# Minibinder design against an Actinomycetes SRPBCC family protein

Target, an SRPBCC family protein from Actinomycetes (possibly a single domain): MSFFSSSSNGGPGDGGAAAGAARGEEAWDGGPVDGAEVTRTAAAPPAAVWAVLADGWLYANWVVGASRIRDVDASWPQSGARIHHSVGVWPALIDDSTRVLAAVTERELVLQARAWPAGEAVVRIVLEPESGGRTILRMTEDAAAGPGRVIPHPVRQALIVPRNRESLLRLCLLAQGRPDDLLDPARRRGELR

Starting binder, 63 residues: DIEKIIVAIILYQVNIIKTDYINFYKNISPDSEEGKKILKEIVERYDKITEKLKEIFKKLEKQ

Here is the predicted structure of the unmutated complex.
């Protein structure tokens, strides 16, 4: 196996991946999120799904409960990059951010999502290529910090799982080239209704 | 009391989800009869969850 550079490693990932996932992350063990897995297949290749994930301005278009995107770090979706958004419902909107914990291009995105009043959650999205130009998406989430952790695990998973089924539906529709109103830059920034 | 606070947080999260569904499906297909039907079913589902949570909250108040 000496001729496979992916077997040698200290290297980043299996796909020529982002160095950001490897650096500064040794304290984060990369382990699974302790949650029920939500799965959906997109009729689109991993590159198309990743193009949506990598465009932080689209975050509120697929993530249920995320609202106006105020700013996206230029390095998104590299590890440490943030989306600056609002969460909640008017008039109780709170400005907060979501940060990339790990990214492997076309394979994996792990986010630290921050949402008042529940606090922080870790969200993991895994992309697996499938025949016919399709992608299997697998998503797990659980509360990581703050008052949301006081909610018993089965109860919070019962809230998280249906929300994340809808979020994956929206992500797949964007990746498959749904009508342009989800990709309209003005609608994405909240300038037109 | 902690149990009341937990239920209040869950009620707020359910309301965020319901509001998001309303806004999303109204914006994508505001005049679609199929979109209106989907939205009605989703809203009824989350309204049933809200009613159950309000019953739990009232039960906790009596303790």
């Amino acid at each position: 196996m000496s001729f496979f550079s992916s077997s040698s490693n200290g290297g980043p990932g299996d796909g020529g991946a982002a160095a950001g996932a490897a650096r500064g992350e040794e304290a984060w063990d990369g382990g699974p999120v302790d949650g029920a897995e939500v799965t959906r297949t997109a009729a689109a290749p991993p590159a198309a799904v990743w193009a949506v994930l990598a465009d932080g301005w689209l975050y509120a278009n697929w993530v249920v409960g995320a609202s106006r995107i105020r700013d996206v770090d230029a390095s998104w979706p590299q590890s440490g990059a943030r989306i600056h958004h609002s969460v909640g419902v008017w008039p109780a909107l709170i400005d907060d951010s979501t940060r990339v914990l790990a990214a492997v291009t076309e394979r994996e995105l792990v986010l630290q999502a921050r949402a008042w009043p529940a606090g922080e959650a870790v969200v993991r999205i895994v992309l697996e290529p499938e025949s016919g130009g399709r992608t299997i998406l697998r998503m797990t989430e659980d509360a990581a910090a703050g008052p949301g952790r006081v909610i018993p695990h089965p109860v919070r998973q019962a809230l998280i799982v249906p929300r994340n089924r809808e979020s994956l539906l929206r992500l797949c529709l964007l990746a498959q080239g749904r009508p342009d109103d989800l990709l309209d830059p003005a609608r994405r920034r909240g300038e037109l209704r | 009391d902690i149990e009341k606070i937990i239920v209040a947080i869950i009620l707020y999260q359910v309301n965020i989800i319901k509001t998001d569904y309303i806004n999303f499906y109204k914006n994508i297909s505001p005049d679609s009869e199929e979109g209106k039907k989907i939205l009605k079913e989703i809203v009824e589902r989350y309204d049933k969850i809200t009613e159950k949570l309000k019953e739990i909250f009232k039960k906790l108040e009596k303790q």

The binder's first helix lay across a site of mixed chemistry. Its early turns met a hydrophobic patch around target V150, I151 and L159, its middle crossed loops bearing target V64, G65, W116 and P117, and its far end reached target E166, R170 and L182. All structures and binding effects described here were computed rather than measured.

## The central site and its flanks

The first candidate, D20R with I28L, was a far poorer predicted binder than the start. Binder D20 had formed a salt bridge with target R170 and a hydrogen bond to the backbone of target G65, while binder I28 rested against target L182. No reliable pose emerged, plausibly because arginine put a positive charge beside another.

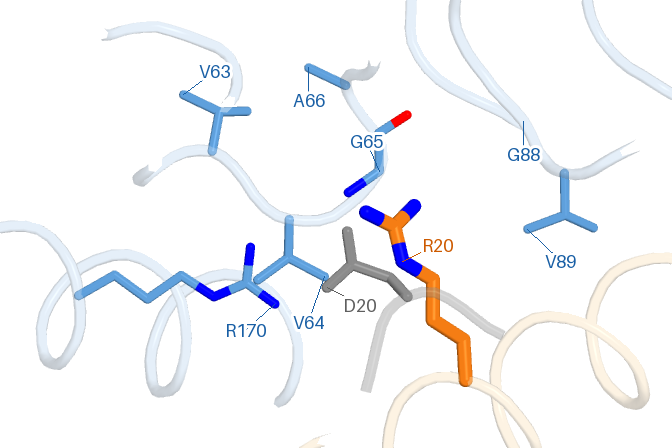
Binder D20R near target V64, G65 and R170, with the old side chain gray, the new one orange and target residues blue. Only one of the repeated predictions is pictured each time, with dashes for its possible hydrogen bonds; the text goes by what most predictions agree on, which may be fewer bonds.

Q13M, I17F and Y21L brought a predicted gain and became the working design. Binder Q13 had only grazed target A118, whereas methionine lay against target P117 and L159. Binder F17 added target P162 to the existing V64 and R163 contacts. Binder L21 kept its contact with target E166, and Y25 gained a hydrogen bond to target R188. Fuller nonpolar packing probably helped, though no edit was isolated.

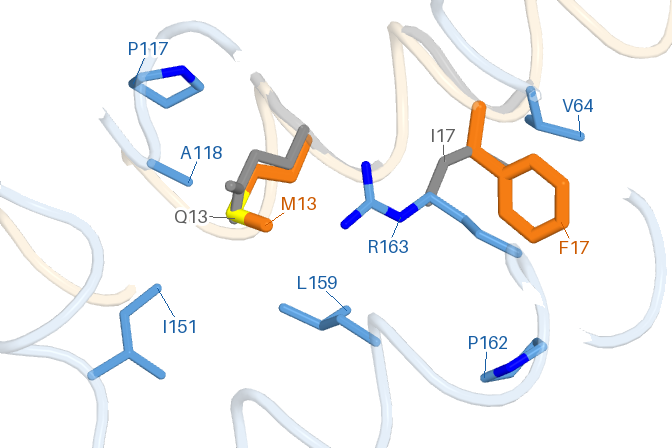
Binder Q13M and I17F among target V64, P117, L159, P162 and R163.

Combining D20E, F24L and E34D caused a large predicted loss, with no dependable placement. Glutamate kept the charge of binder D20 but may have been too long to engage both target G65 and R170. Leucine also removed the ring lying against target R170 and L182, while binder E34 had only brushed the target.

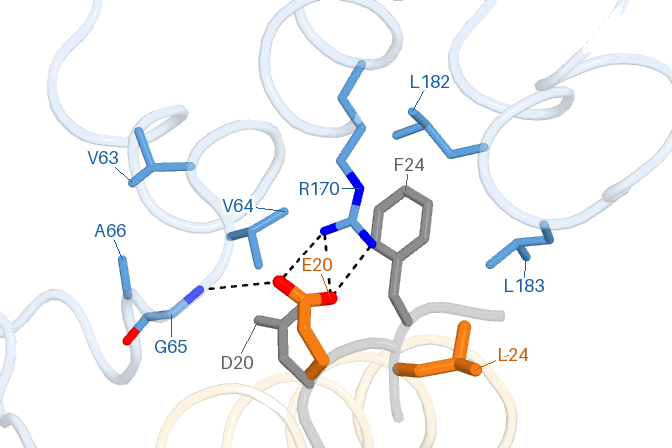
Binder D20E and F24L beside target G65, R170 and L182.

With D20I, L21Y and I38W, predicted binding was much poorer and the pose uncertain. Isoleucine could supply neither polar interaction of binder D20, and tryptophan may have crowded target L183 and R188, where binder I38 had sat. L21Y merely restored the starting residue.

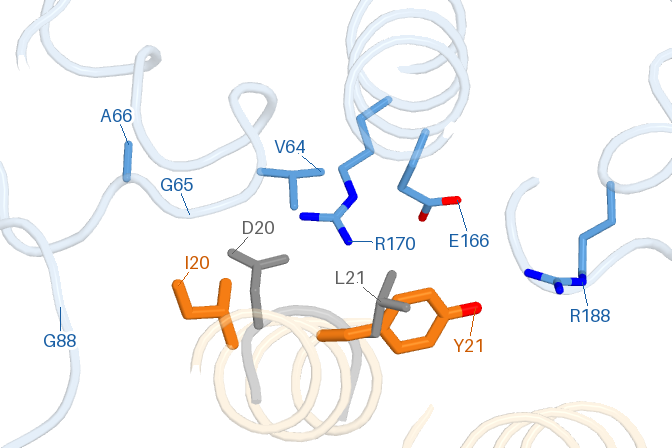
Binder D20I and L21Y, overlaid on the earlier pose, near target G65, E166 and R170.

Y46E and I49T, in the second helix, also gave a large predicted loss. Neither original residue had a steady target contact, and binder E46 only skimmed target P162. Binder Y12 gained a backbone hydrogen bond to target A92, but binder I9 and M13 lost target I151 and P117, respectively. The polar replacements may have disturbed packing between the binder's own helices.

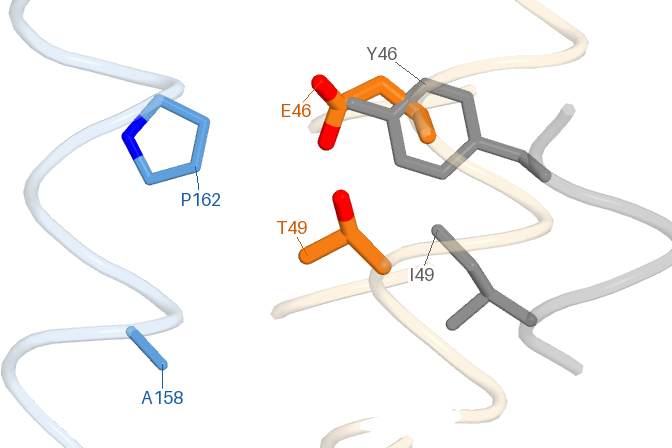
Binder Y46E and I49T with target A158 and P162.

## The nonpolar face of the first helix

The candidate carrying I6A, I10V and F17M was a poorer predicted binder. The smaller residues at binder positions 6 and 10 still reached the hydrophobic patch, but M17 kept only target R163, losing V64 and P162. Less buried nonpolar surface was a likely cause.

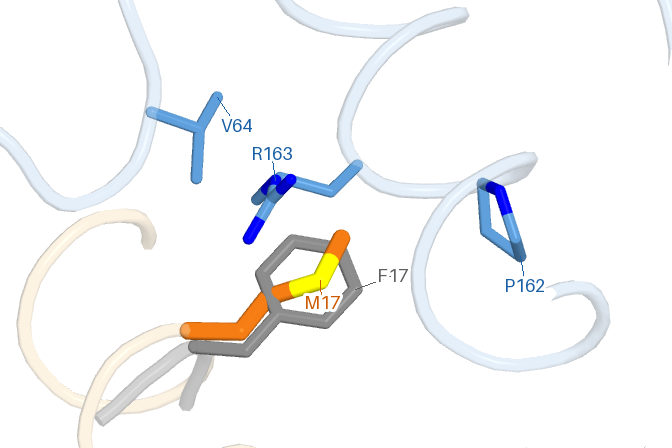
Binder F17M beside target V64, P162 and R163.

Pairing I6S with V14Y produced a large predicted loss. Serine added a hydrogen bond to the backbone of target V150, and tyrosine settled against target L159, which valine had scarcely reached. However, binder M13 lost that same leucine, and F17 lost target V64 and P162. The bulky tyrosine may have displaced the helix despite making a contact of its own.

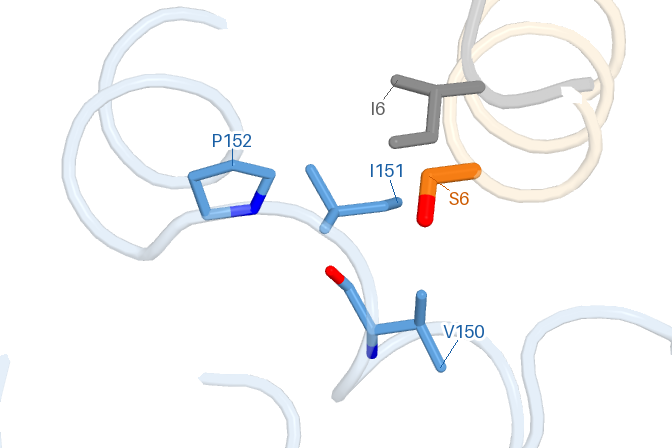
Binder I6S beside target V150, I151 and P152.

F24L and I28M made a far poorer predicted binder that could not be placed reliably. Binder F24 had covered target R170 and L182, and I28 had met target L182 and L183. Both replacements were nonpolar and binder D20 was unchanged, suggesting that side-chain shape mattered here.

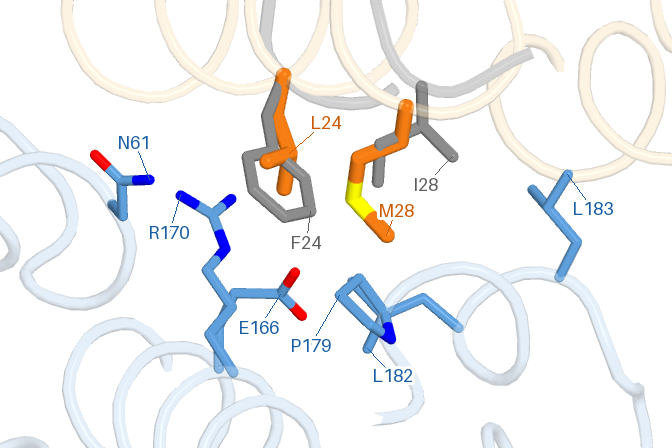
Binder F24L and I28M, overlaid on the earlier pose, near target R170, L182 and L183.

M13L, D20F and F24Y together led to a large predicted loss and an unresolved pose. Phenylalanine removed the charge partner of target R170, a plausible cause. Altered packing of binder residue 13 against target P117 and L159, or the added hydroxyl at binder position 24, could also have contributed.

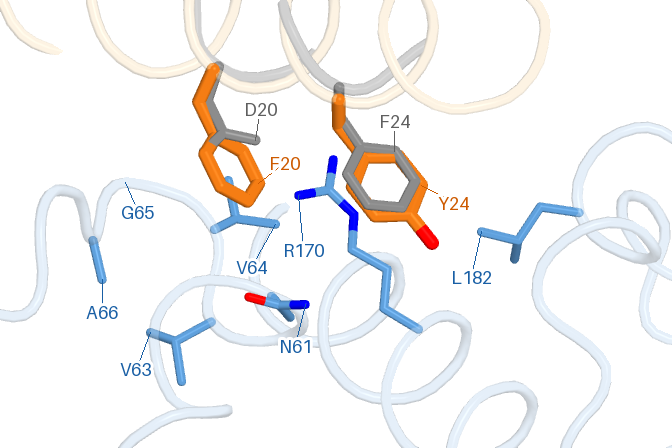
Binder D20F and F24Y, overlaid on the earlier pose, near target G65, R170 and L182.

Predicted binding was likewise far poorer with I6Y, F17N and S32D, which yielded no trustworthy pose. Asparagine gave up the ring that had met target V64, P162 and R163, and tyrosine may have fitted poorly against target V150 and I151. Binder S32, in the connecting loop, had hardly touched target L183.

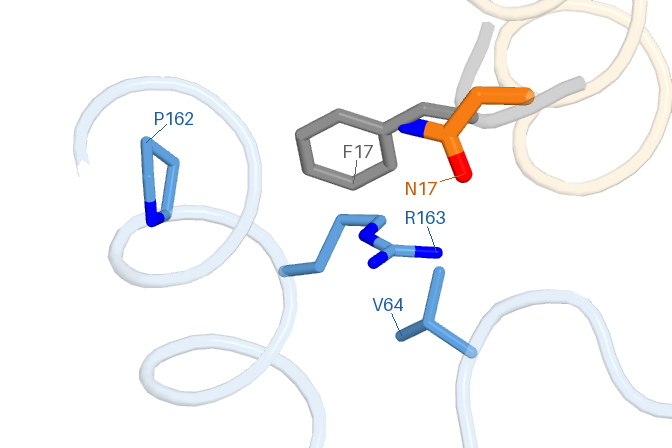
Binder F17N, overlaid on the earlier pose, near target V64, P162 and R163.

## The rim and the connecting loop

Y12E, R45K and K59E gave a predicted gain and were carried forward. Binder Y12 had leaned on target W116 and P117; glutamate kept only P117 in this model. Binder positions 45 and 59 had no steady target contact before or after, so the contacts did not explain the gain.

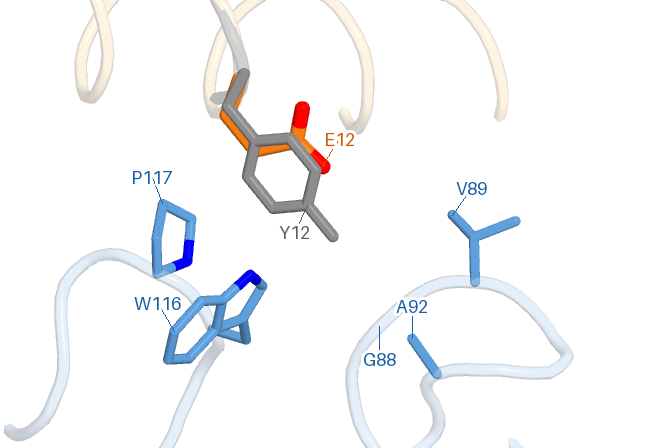
Binder Y12E near target A92, W116 and P117.

K26S with K58E left predicted binding about the same, and the working design stood. Neither binder position engaged the target consistently with either side chain.

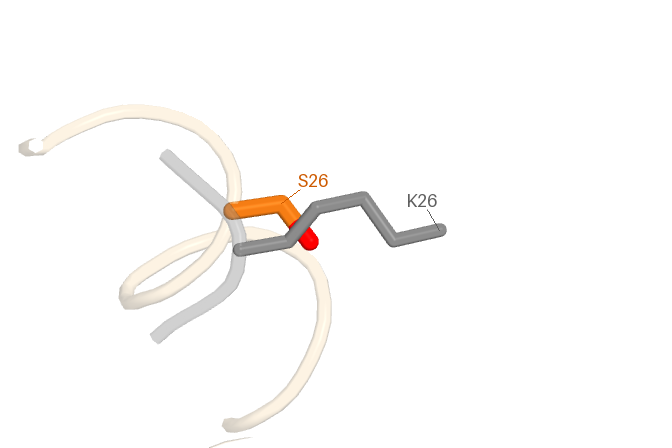
Binder K26S, with no target residue close enough to draw.

Adding E3K and S29Y made a better predicted binder, which became the working design. Binder S29 had lacked a steady partner, but tyrosine reached from the loop to target L183 and P185 and hydrogen-bonded to the L183 backbone. Binder Y25 and E34 gained contacts with target L192 and P185, respectively, although binder K37 came near the like-charged target R189. Binder position 3 stayed out of contact, making the tyrosine the likelier, though unproven, contributor.

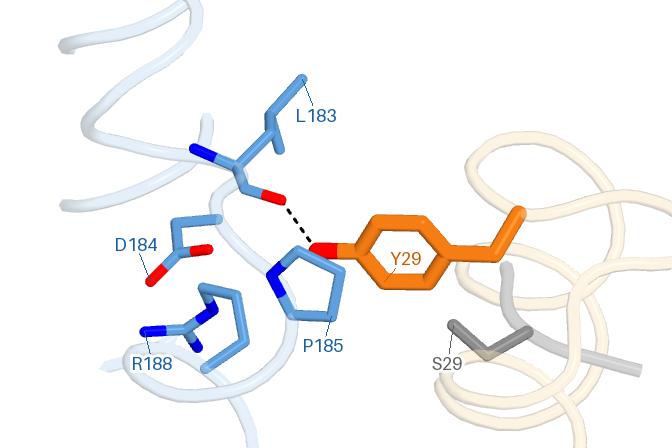
Binder S29Y beside target L183, D184, P185 and R188.

## The charged surface and neighboring patches

I10W, D20V and K37W resulted in a large predicted loss, with no credible pose. Replacing binder K37 removed the like-charge pairing with target R189, but valine sacrificed the polar bonds to target G65 and R170. Tryptophan at binder position 10 may also have been too large for the space by target I151 and L159.

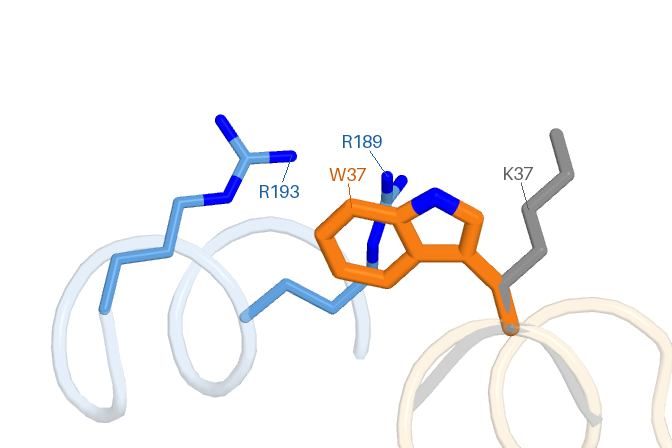
Binder K37W, overlaid on the earlier pose, near target R189 and R193.

The candidate with L21M and F24W was a poorer predicted binder. The edited positions still met target E166 and R170, respectively, but binder Y25 lost target L192, I28 lost target L183, and Y29 lost its backbone hydrogen bond. The new side chains may have nudged this end of the helix out of position.

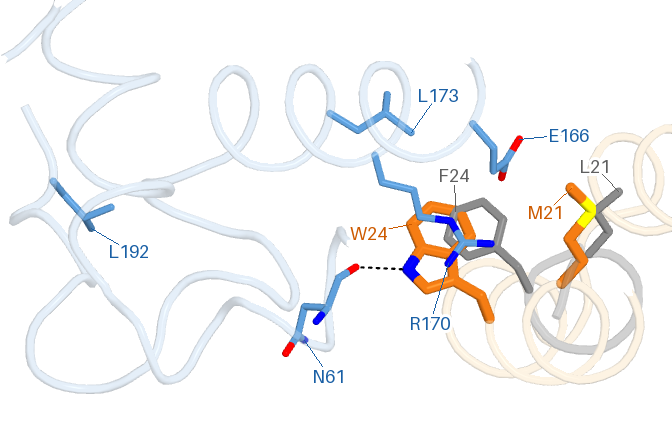
Binder F24W and L21M near target E166, R170, L173 and L192.

E12Y and I38L made little difference to predicted binding and were not kept. The restored tyrosine added packing and a backbone hydrogen bond at target A92, while binder residue 38 traded target P185 for R188. Lost contacts of binder I9 and M13 may have offset the additions. This result cautioned against crediting the earlier gain to Y12E alone.

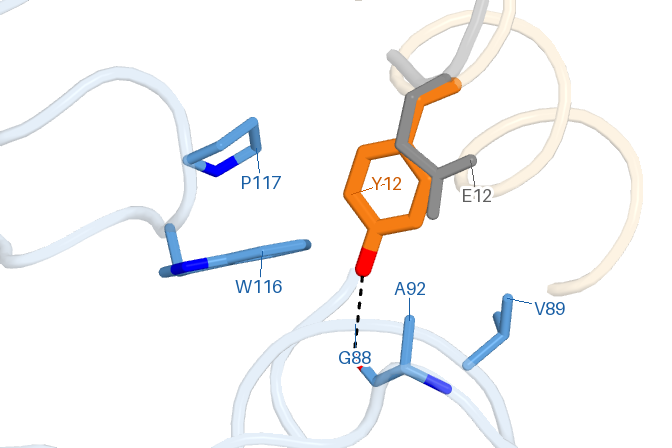
Binder E12Y near target V89, A92, W116 and P117.

M13I, F17N and Y29F brought a predicted loss. Binder residue 13 lost target A118, and N17 retained only target R163. Binder F29 still lay against target L183 but lacked the hydroxyl for a hydrogen bond and no longer met target P185. Any of these changes could have contributed.

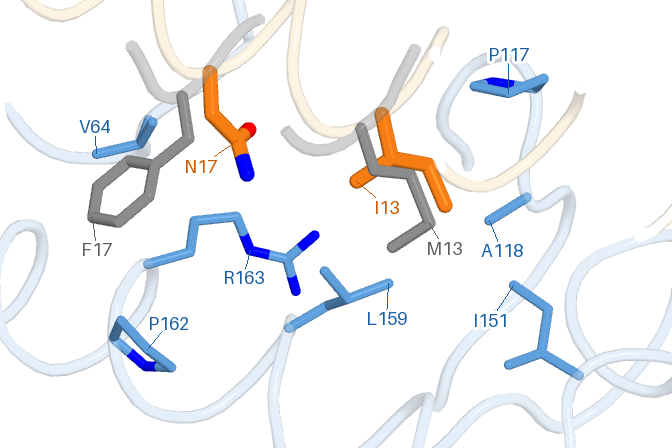
Binder M13I and F17N among target V64, P117, A118, P162 and R163.

## The whole interface

The best design carried E3K, Y12E, Q13M, I17F, Y21L, S29Y, R45K and K59E. It was a far better predicted binder than the start, with a confidently modelled interface.

Final binder: DIKKIIVAIILEMVNIFKTDLINFYKNIYPDSEEGKKILKEIVEKYDKITEKLKEIFKELEKQ

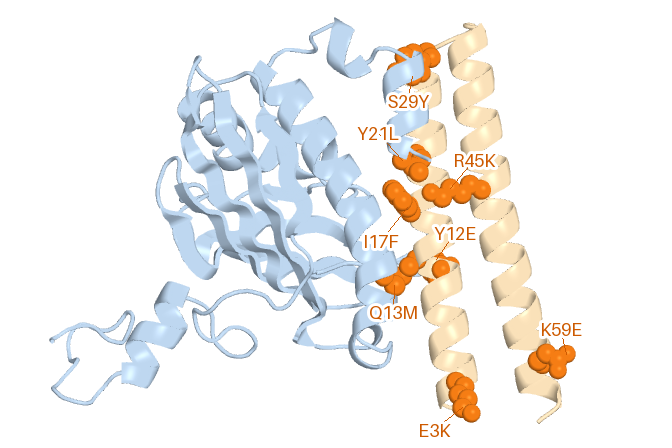
The final complex, with the target pale blue, the binder pale orange and side chains that differ from the start as orange spheres.

Because edits came in groups, preferences at single positions remained inferences. The predictions favored a continuous nonpolar binder face: isoleucines at 6, 9 and 10 around target I151, methionine at 13 between target P117 and L159, and phenylalanine at 17 against target V64, P162 and R163. Beside these they favored the short, acidic binder D20, linking target G65 and R170, followed by close packing from binder L21, F24 and I28.

Binder tyrosines supplied both packing and hydrogen bonds, with Y25 bonding to target E166 and R188, and Y29 to the backbone of target L183. On the second helix, binder E34 formed a salt bridge with target R189, and E41 with target R189 and R193.

The predictions disfavored candidates that replaced binder D20 or F24, even conservatively, removed the ring at 17, changed the isoleucines at 6 and 10, or made positions 46 and 49 more polar. Binder positions 12, 26, 38 and 58 appeared more tolerant.